Design review: a minibinder against an actinomycete deazaflavin-dependent oxidoreductase

The site posed a problem of mixed chemistry: aromatic and aliphatic side chains that invite burial lay among acidic residues and glycine-containing loops whose backbone needs polar partners. The target was a nitroreductase family deazaflavin-dependent oxidoreductase from Actinomycetes, and the binder was a helical protein of 86 residues. All structures and binding effects described here came from computation rather than measurement.

Target sequence: MPLHGEYDPSPTEWVREQVALYEATDGVEGGTFLDLPVIILSHKGAKSGKIRKNPLMRVQHDGTYAVVASNGGGPLPVWYQNLVANPLVELQDGALKQDMVAREVSGEEKAEWWKRADAAYPDFVQYRATAGREIPVFVLEPVEG

Starting binder: LLKELKIILKKYKKIFKSENPLELAEEILFLYKRNEKEFKSAKKHKNAIRKAISLAFEIVISEMPPSEKIAKEVIKELEKAIKSLQ

Modelled complex:
Amino acid sequence: MPLHGEYDPSPTEWVREQVALYEATDGVEGGTFLDLPVIILSHKGAKSGKIRKNPLMRVQHDGTYAVVASNGGGPLPVWYQNLVANPLVELQDGALKQDMVAREVSGEEKAEWWKRADAAYPDFVQYRATAGREIPVFVLEPVEG
Amino acid sequence: LLKELKIILKKYKKIFKSENPLELAEEILFLYKRNEKEFKSAKKHKNAIRKAISLAFEIVISEMPPSEKIAKEVIKELEKAIKSLQ
């Protein structure tokens, strides 16, 4: 049930440094970007099966979270395909670590999560305008048991 | 700060045509990290600088080379930031 596998660090130094700092300090350091809270998403690479880790802007509501595959309005991020292939993830929010399952949302549920996302990170508004396409949103729900 | 932003902008315009704009997005993030206190205290240019930094974050965490469209958006926001500092 928990994620298993070899860690495959990001190719970028900035991501590697932020993840390492976040994990070492339970988000006391590296836990914000532009003064907004960040989470660490651990997930499996779709082809490699190795563990990937990405900092993402925190979007949360009542113990559930959303992760937004925006890439600033550009092409889908690599982690989008990973979640489609392997929806089991580990989310770290500060000191809280939990296994969650990703579910891509649509319709009214997606619209409600967009309200929460825009409130958490206003730049998402511009990214939707830039994209010219729908930006995927996954809701992360706790794994039961 | 202004001088460093001009250097990054020049690199972005040059490198976008032939090199790795992902590495330039990373340079913007390290510039922000090195100058975080100055960015937090800067009131009149905060919005444009913030937009460039936020785009750089999205590019870096997506681990995809940005499209030509997104690279042009980064350039646009850098130009606004530079103008606001002058």
């Amino acid at each position: 049930m928990p994620l298993h596998g070899e860690y495959d660090p990001s190719p970028t130094e900035w991501v590697r440094e932020q993840v390492a700092l976040y994990e070492a300090t339970d988000g006391v350091e590296g836990g914000t970007f532009l003064d907004l809270p960040v989470i660490i998403l651990s997930h499996k690479g779709a082809k490699s099966g190795k563990i990937r880790k990405n900092p993402l802007m925190r979007v949360q509501h009542d113990g559930t979270y959303a992760v937004v595959a925006s890439n600033g309005g550009g092409p889908l991020p690599v982690w989008y395909q990973n979640l489609v292939a392997n929806p089991l993830v580990e989310l770290q929010d500060g000191a809280l670590k939990q296994d969650m399952v990703a579910r891509e949302v649509s319709g009214e549920e997606k619209a409600e999560w967009w309200k929460r996302a825009d409130a958490a990170y206003p730049d998402f508004v511009q990214y939707r305008a830039t994209a010219g396409r729908e930006i995927p949103v996954f809701v992360l729900e706790p794994v039961e048991g | 700060l202004l001088k460093e932003l001009k250097i990054i902008l020049k690199k972005y315009k040059k490198i976008f045509k032939s090199e790795n704009p992902l590495e330039l997005a990373e340079e913007i993030l390290f510039l922000y990290k090195r100058n975080e206190k100055e960015f937090k205290s800067a009131k009149k240019h905060k919005n444009a600088i913030r937009k460039a930094i936020s785009l750089a974050f999205e590019i870096v965490i997506s681990e995809m080379p940005p499209s030509e469209k997104i690279a042009k958006e980064v350039i646009k926001e850098l130009e606004k930031a530079i103008k606001s500092l002058q």

Binder helix 2 lay against target T12, E13, W14 and F33, while helix 3 ran past target Y127 toward the S70–G72 loop. Every mutation was in the binder, and each mutant was compared with the parent sequence, meaning the best design up to that point.

1. Note on F30R: predicted binding stayed put. In helix 2, F30 had rested on target E13, W14 and E17, whereas arginine formed a salt bridge with E13. The new charge pair may have offset the lost packing, and the parent sequence was kept.

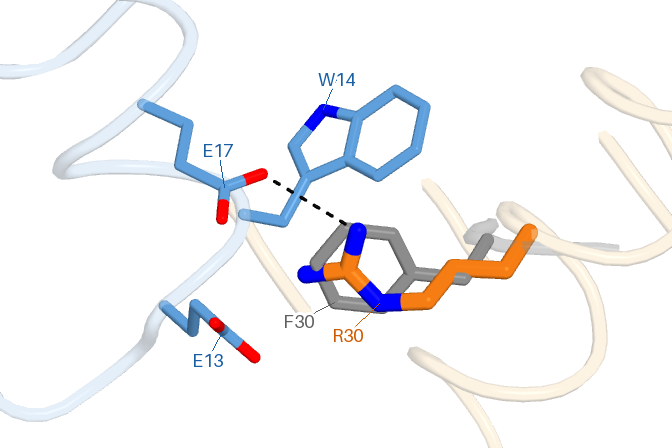
F30R beside target E13, W14 and E17, with the old side chain gray, the new one orange and target residues blue. Each close-up shows one of several predicted models, with close polar atoms joined by dashes; the description keeps to bonds found in a majority of the models.

2. With E26W+L55I+E58R included, the binder was predicted to underperform the parent sequence badly. Binder E26 had hydrogen-bonded to the backbone of target E13 and W14, and binder E58 to target S70 and the backbone of N71 and G72. Neither replacement kept those bonds, and I55 lost the leucine's contact with target Y127. Removing carboxylates from backbone partners was a plausible cause, though the blame could not be divided.

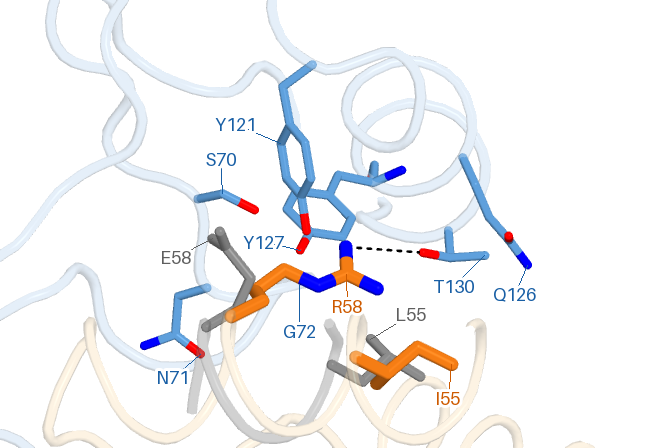
E58R and L55I with target S70, N71, G72 and Y127.

3. Following E26Y+F30H+R50K, the modelled complex showed impaired binding. Tyrosine traded the backbone bonds of binder E26 for a hydrogen bond to target T12, and histidine touched only target W14. In helix 3, lysine stayed on target L34 but lost the arginine's salt bridge to target D123. Any of these could have contributed.

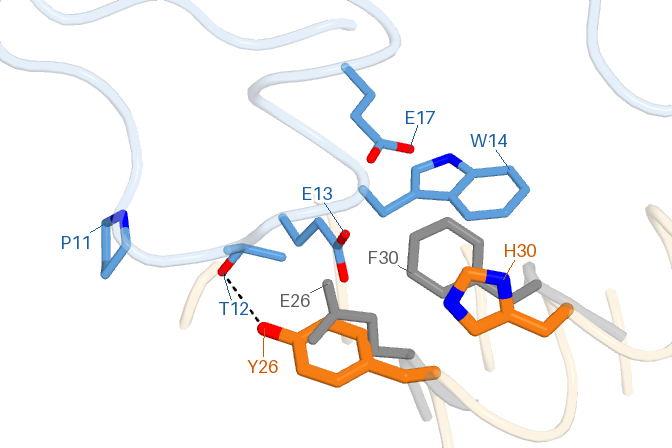
E26Y and F30H with target T12, E13, W14 and E17.

4. The K69E mutant was predicted to be neither stronger nor weaker than the parent sequence. The helix 4 lysine had packed on target T130 and hydrogen-bonded to its backbone, while glutamate found no lasting partner. That contact therefore seemed dispensable, although the mutation was not retained.

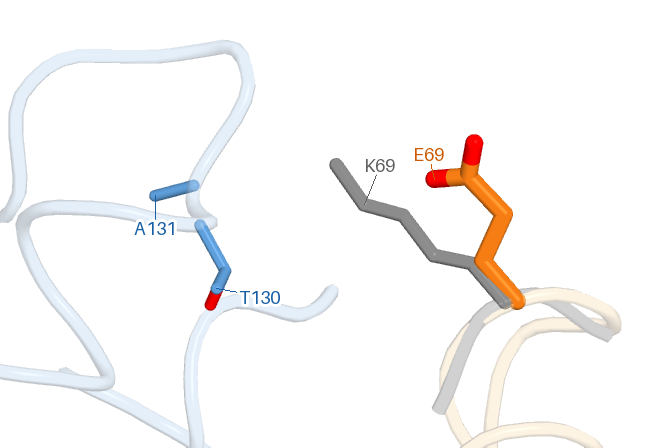
K69E near target T130 and A131.

5. The binder was changed by F30E+R50H+I53M, with no net effect on computed binding. E30 gave up the ring's packing and sat near the like charge of target E17. H50 lost the bridge to target D123, and M53 kept target L34 but not F33. The contacts did not explain why these losses were tolerated, and the parent sequence stood.

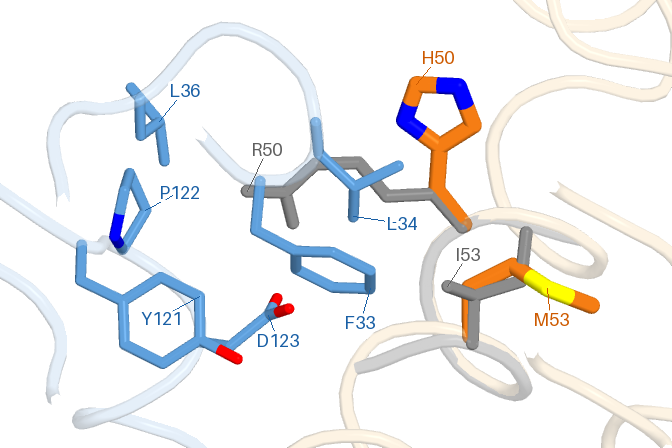
R50H and I53M with target F33, L34 and D123.

6. L29I was likely a wash for predicted binding. Like leucine, isoleucine packed from helix 2 against target W14 and F33, so this aromatic patch appeared to accept either isomer. Leucine stayed.

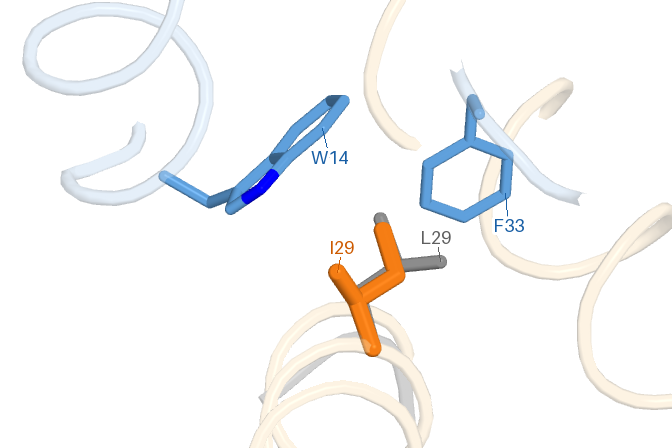
L29I against target W14 and F33.

7. Note on E26D: predicted binding went up. Aspartate kept the hydrogen bonds to the backbone of target E13 and W14 and packed on T12 and E13. A shorter side chain has less freedom to lose on binding, which may have made those bonds cheaper to form. The close approach to the charge of target E13 also disappeared in this model. E26D entered the parent sequence.

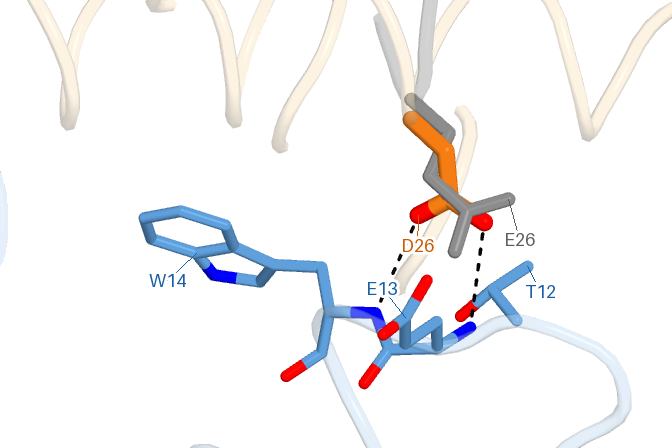
E26D with target T12, E13 and W14.

8. With L29V included, the binder was expected to underperform the parent sequence. Valine still reached target W14 and F33, so its partners alone did not account for the decline. Since isoleucine had been tolerated, lost nonpolar volume was a likelier cause than branching near the backbone.

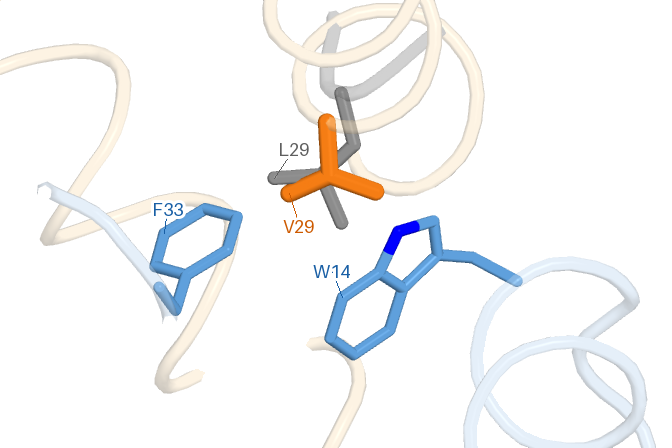
L29V against target W14 and F33.

9. Following F30S+F57Y+V60L, the modelled complex showed improved binding. In helix 3, Y57 kept the phenylalanine's packing on target W14, F33 and P55, and added a hydrogen bond to target Q18. L60 stayed on target T12 and exchanged V15 for W14. S30 only grazed target W14, giving up the ring's broader contact. A hydroxyl at the polar rim of an aromatic patch and a longer aliphatic side chain were both plausible gains. All three mutations were carried forward.

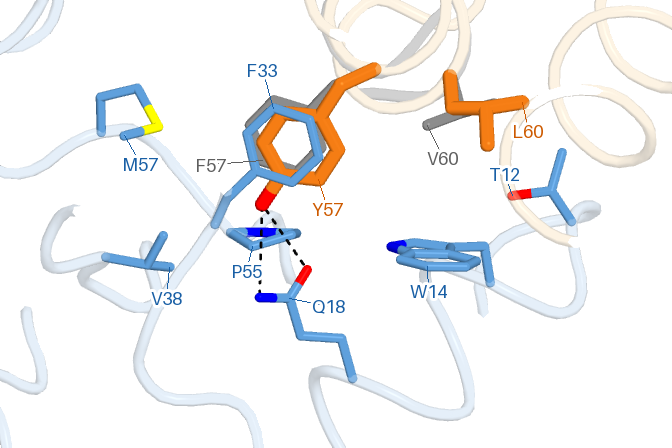
F57Y and V60L with target T12, W14, Q18, F33 and P55.

10. The Y57F+M64E+I70Q mutant was predicted to be a far weaker binder than the parent sequence. F57 lost the bond to target Q18. In the loop after helix 3, methionine had covered target P75, P77 and V78, but glutamate kept only V78, a nonpolar partner ill suited to a charge. Binder Q70 left target Q126 and T130 and hydrogen-bonded to target N71. The individual costs were not separable.

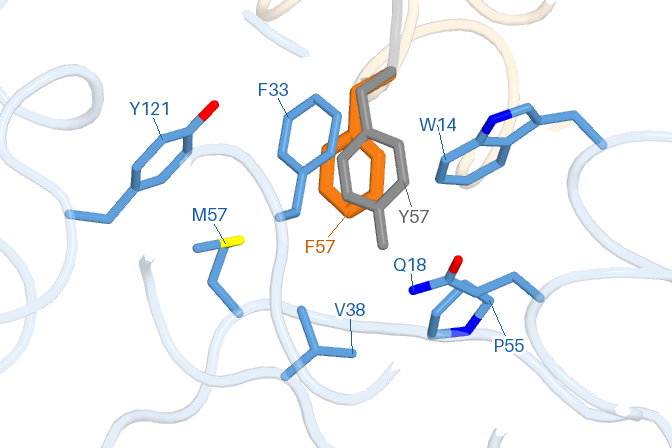
Y57F with target W14, Q18, F33 and M57.

11. The binder was changed by L29M+Y57F+E58D, and a large impairment of computed binding followed. M29 touched target F33 as well as W14, and D58 preserved the glutamate's hydrogen bonds to the target S70–G72 loop. F57 again lacked the bond to target Q18. That shared loss made Y57F a suspect, though the shorter reach of D58 or the fit of M29 could also have mattered.

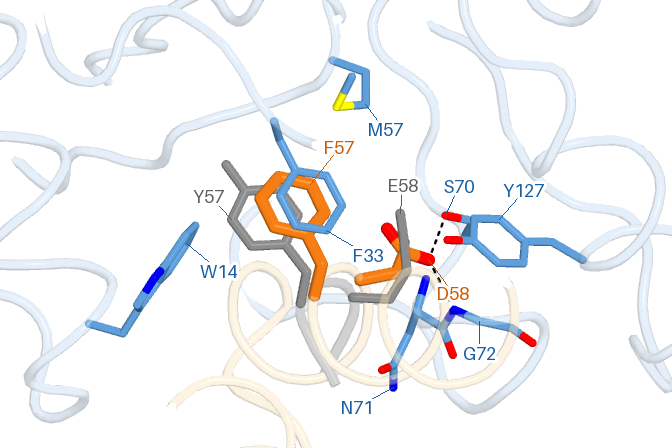
E58D and Y57F with target W14, F33, S70, N71 and G72.

12. E58A was likely a major setback for predicted binding. Alanine still touched target N71 and Y127 but could not hydrogen-bond to S70 or the loop backbone. Made alone, this mutation pointed to the glutamate as an anchor, probably because a carboxylate suits a cluster of hydroxyl and amide donors.

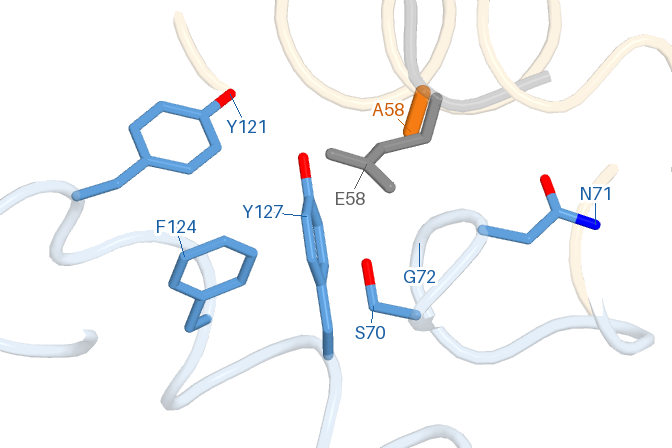
E58A with target S70, N71, G72 and Y127.

13. Note on S30F: predicted binding went up. Where serine had scarcely reached target W14, the restored ring lay across target E13, W14 and E17, presumably burying more surface. This implied that the gain in mutant 9 had come from F57Y, V60L or both. F30 returned to the parent sequence.

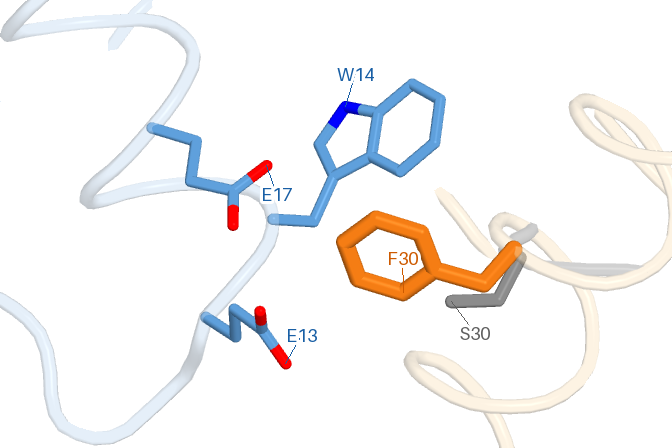
S30F with target E13, W14 and E17.

14. With D26E included, the binder was predicted to underperform the parent sequence. Aspartate had bonded to the backbone of target W14, and glutamate added a backbone bond to E13 and packing on T12 and E13. Both sat near the charge of target E13, so neither contacts nor repulsion readily explained the result. It did agree with mutant 7 in favoring the shorter, less flexible acid.

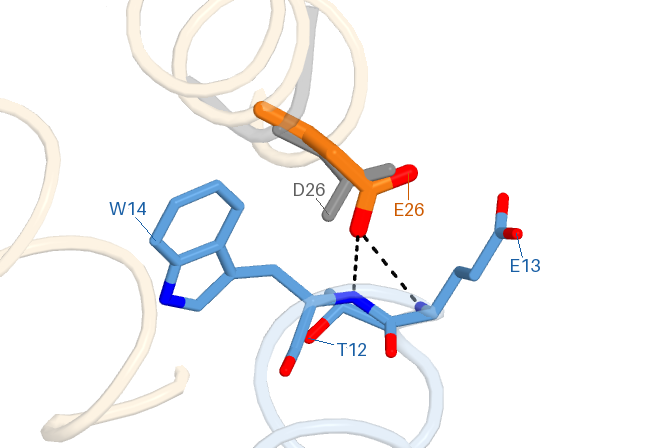
D26E with target T12, E13 and W14.

15. Following E58L, the modelled complex showed severely impaired binding. Leucine packed on target N71, G72 and Y127 but lost the hydrogen bonds to S70 and the N71 backbone. Together with E58A, this suggested that nonpolar bulk could not replace the carboxylate.

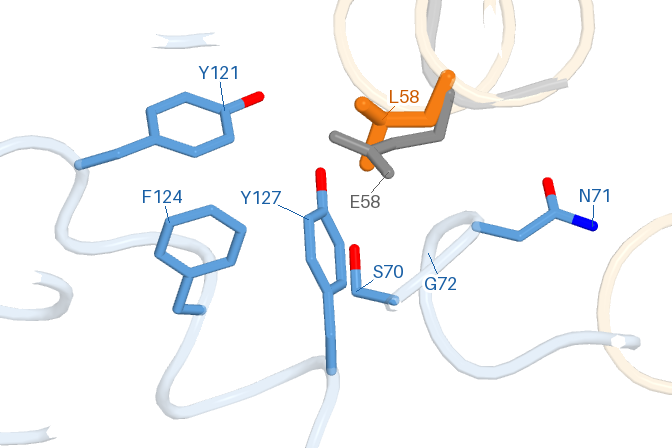
E58L with target S70, N71, G72 and Y127.

16. The L29V+K51R+E73V mutant was predicted to be much weaker than the parent sequence. V29 touched target W14 and F33, and R51 packed on target Q126, which lysine had only brushed. In helix 4, V73 lost the glutamate's hydrogen bonds to target Q126 and T130. L29V had already been unfavorable alone, and the loss of those bonds may have deepened the drop.

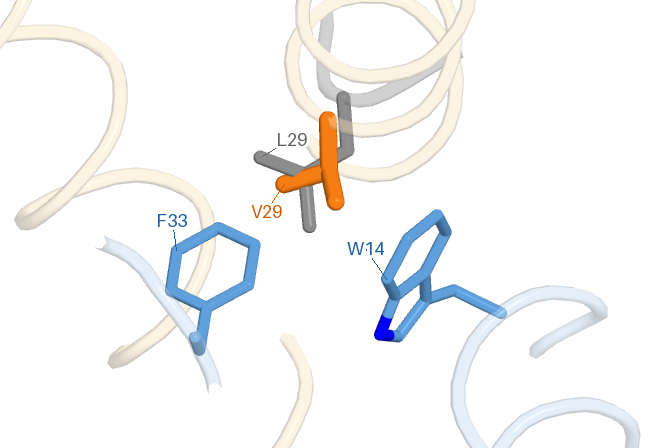
L29V with target W14 and F33.

17. The binder was changed by L60I, and computed binding suffered a large impairment. Isoleucine kept the leucine's contacts with target T12 and W14 and added V15. Elsewhere, binder S54 lost its bond to target Y121 and binder M64 left target P75. Branching near the backbone may have shifted helix 3, though the local contacts gave no clear explanation.

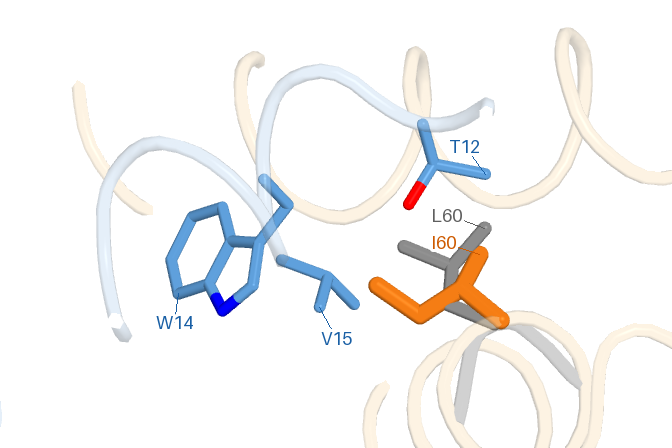
L60I with target T12, W14 and V15.

18. K33E was likely a serious setback for predicted binding. Both lysine and glutamate packed from helix 2 on target W14, so no direct partner was lost. The lysine had formed a salt bridge with target E17 in some earlier models, and placing another acid by this already acidic patch may have been repulsive.

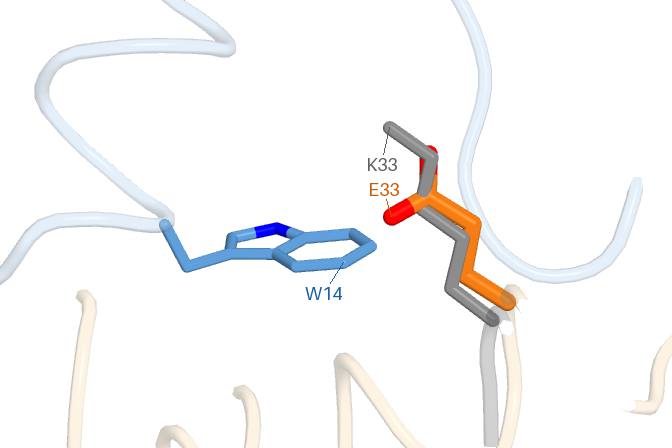
K33E beside target W14.

The best design overall was mutant 13, which differed from the start by E26D+F57Y+V60L. It was predicted to bind far better than the starting binder, and its modelled interface was a confident one.

Final binder: LLKELKIILKKYKKIFKSENPLELADEILFLYKRNEKEFKSAKKHKNAIRKAISLAYEILISEMPPSEKIAKEVIKELEKAIKSLQ

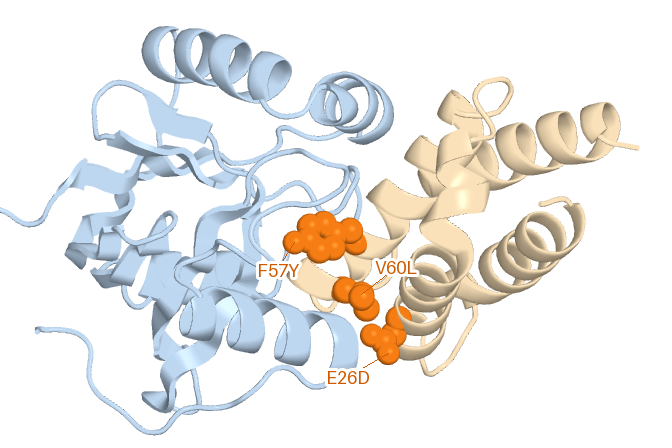
The whole final complex, with the target pale blue, the binder pale orange and side chains that differ from the start as orange spheres.

For this target, the predictions favored a carboxylate at each of two backbone sites: binder E58 at the target S70–G72 loop, and binder D26, in preference to glutamate, at target E13 and W14. Around target W14, they favored leucine at binder 60, leucine or isoleucine at 29, phenylalanine over serine at 30, and lysine at 33. Tyrosine at binder 57, reaching target Q18, was supported only in combination with other mutations, as were binder M64 and E73. Binder positions 30 and 69 offered some latitude, with F30R and K69E each about neutral. The changes to avoid were nonpolar residues at 58, valine at 29, isoleucine at 60 and glutamate at 33.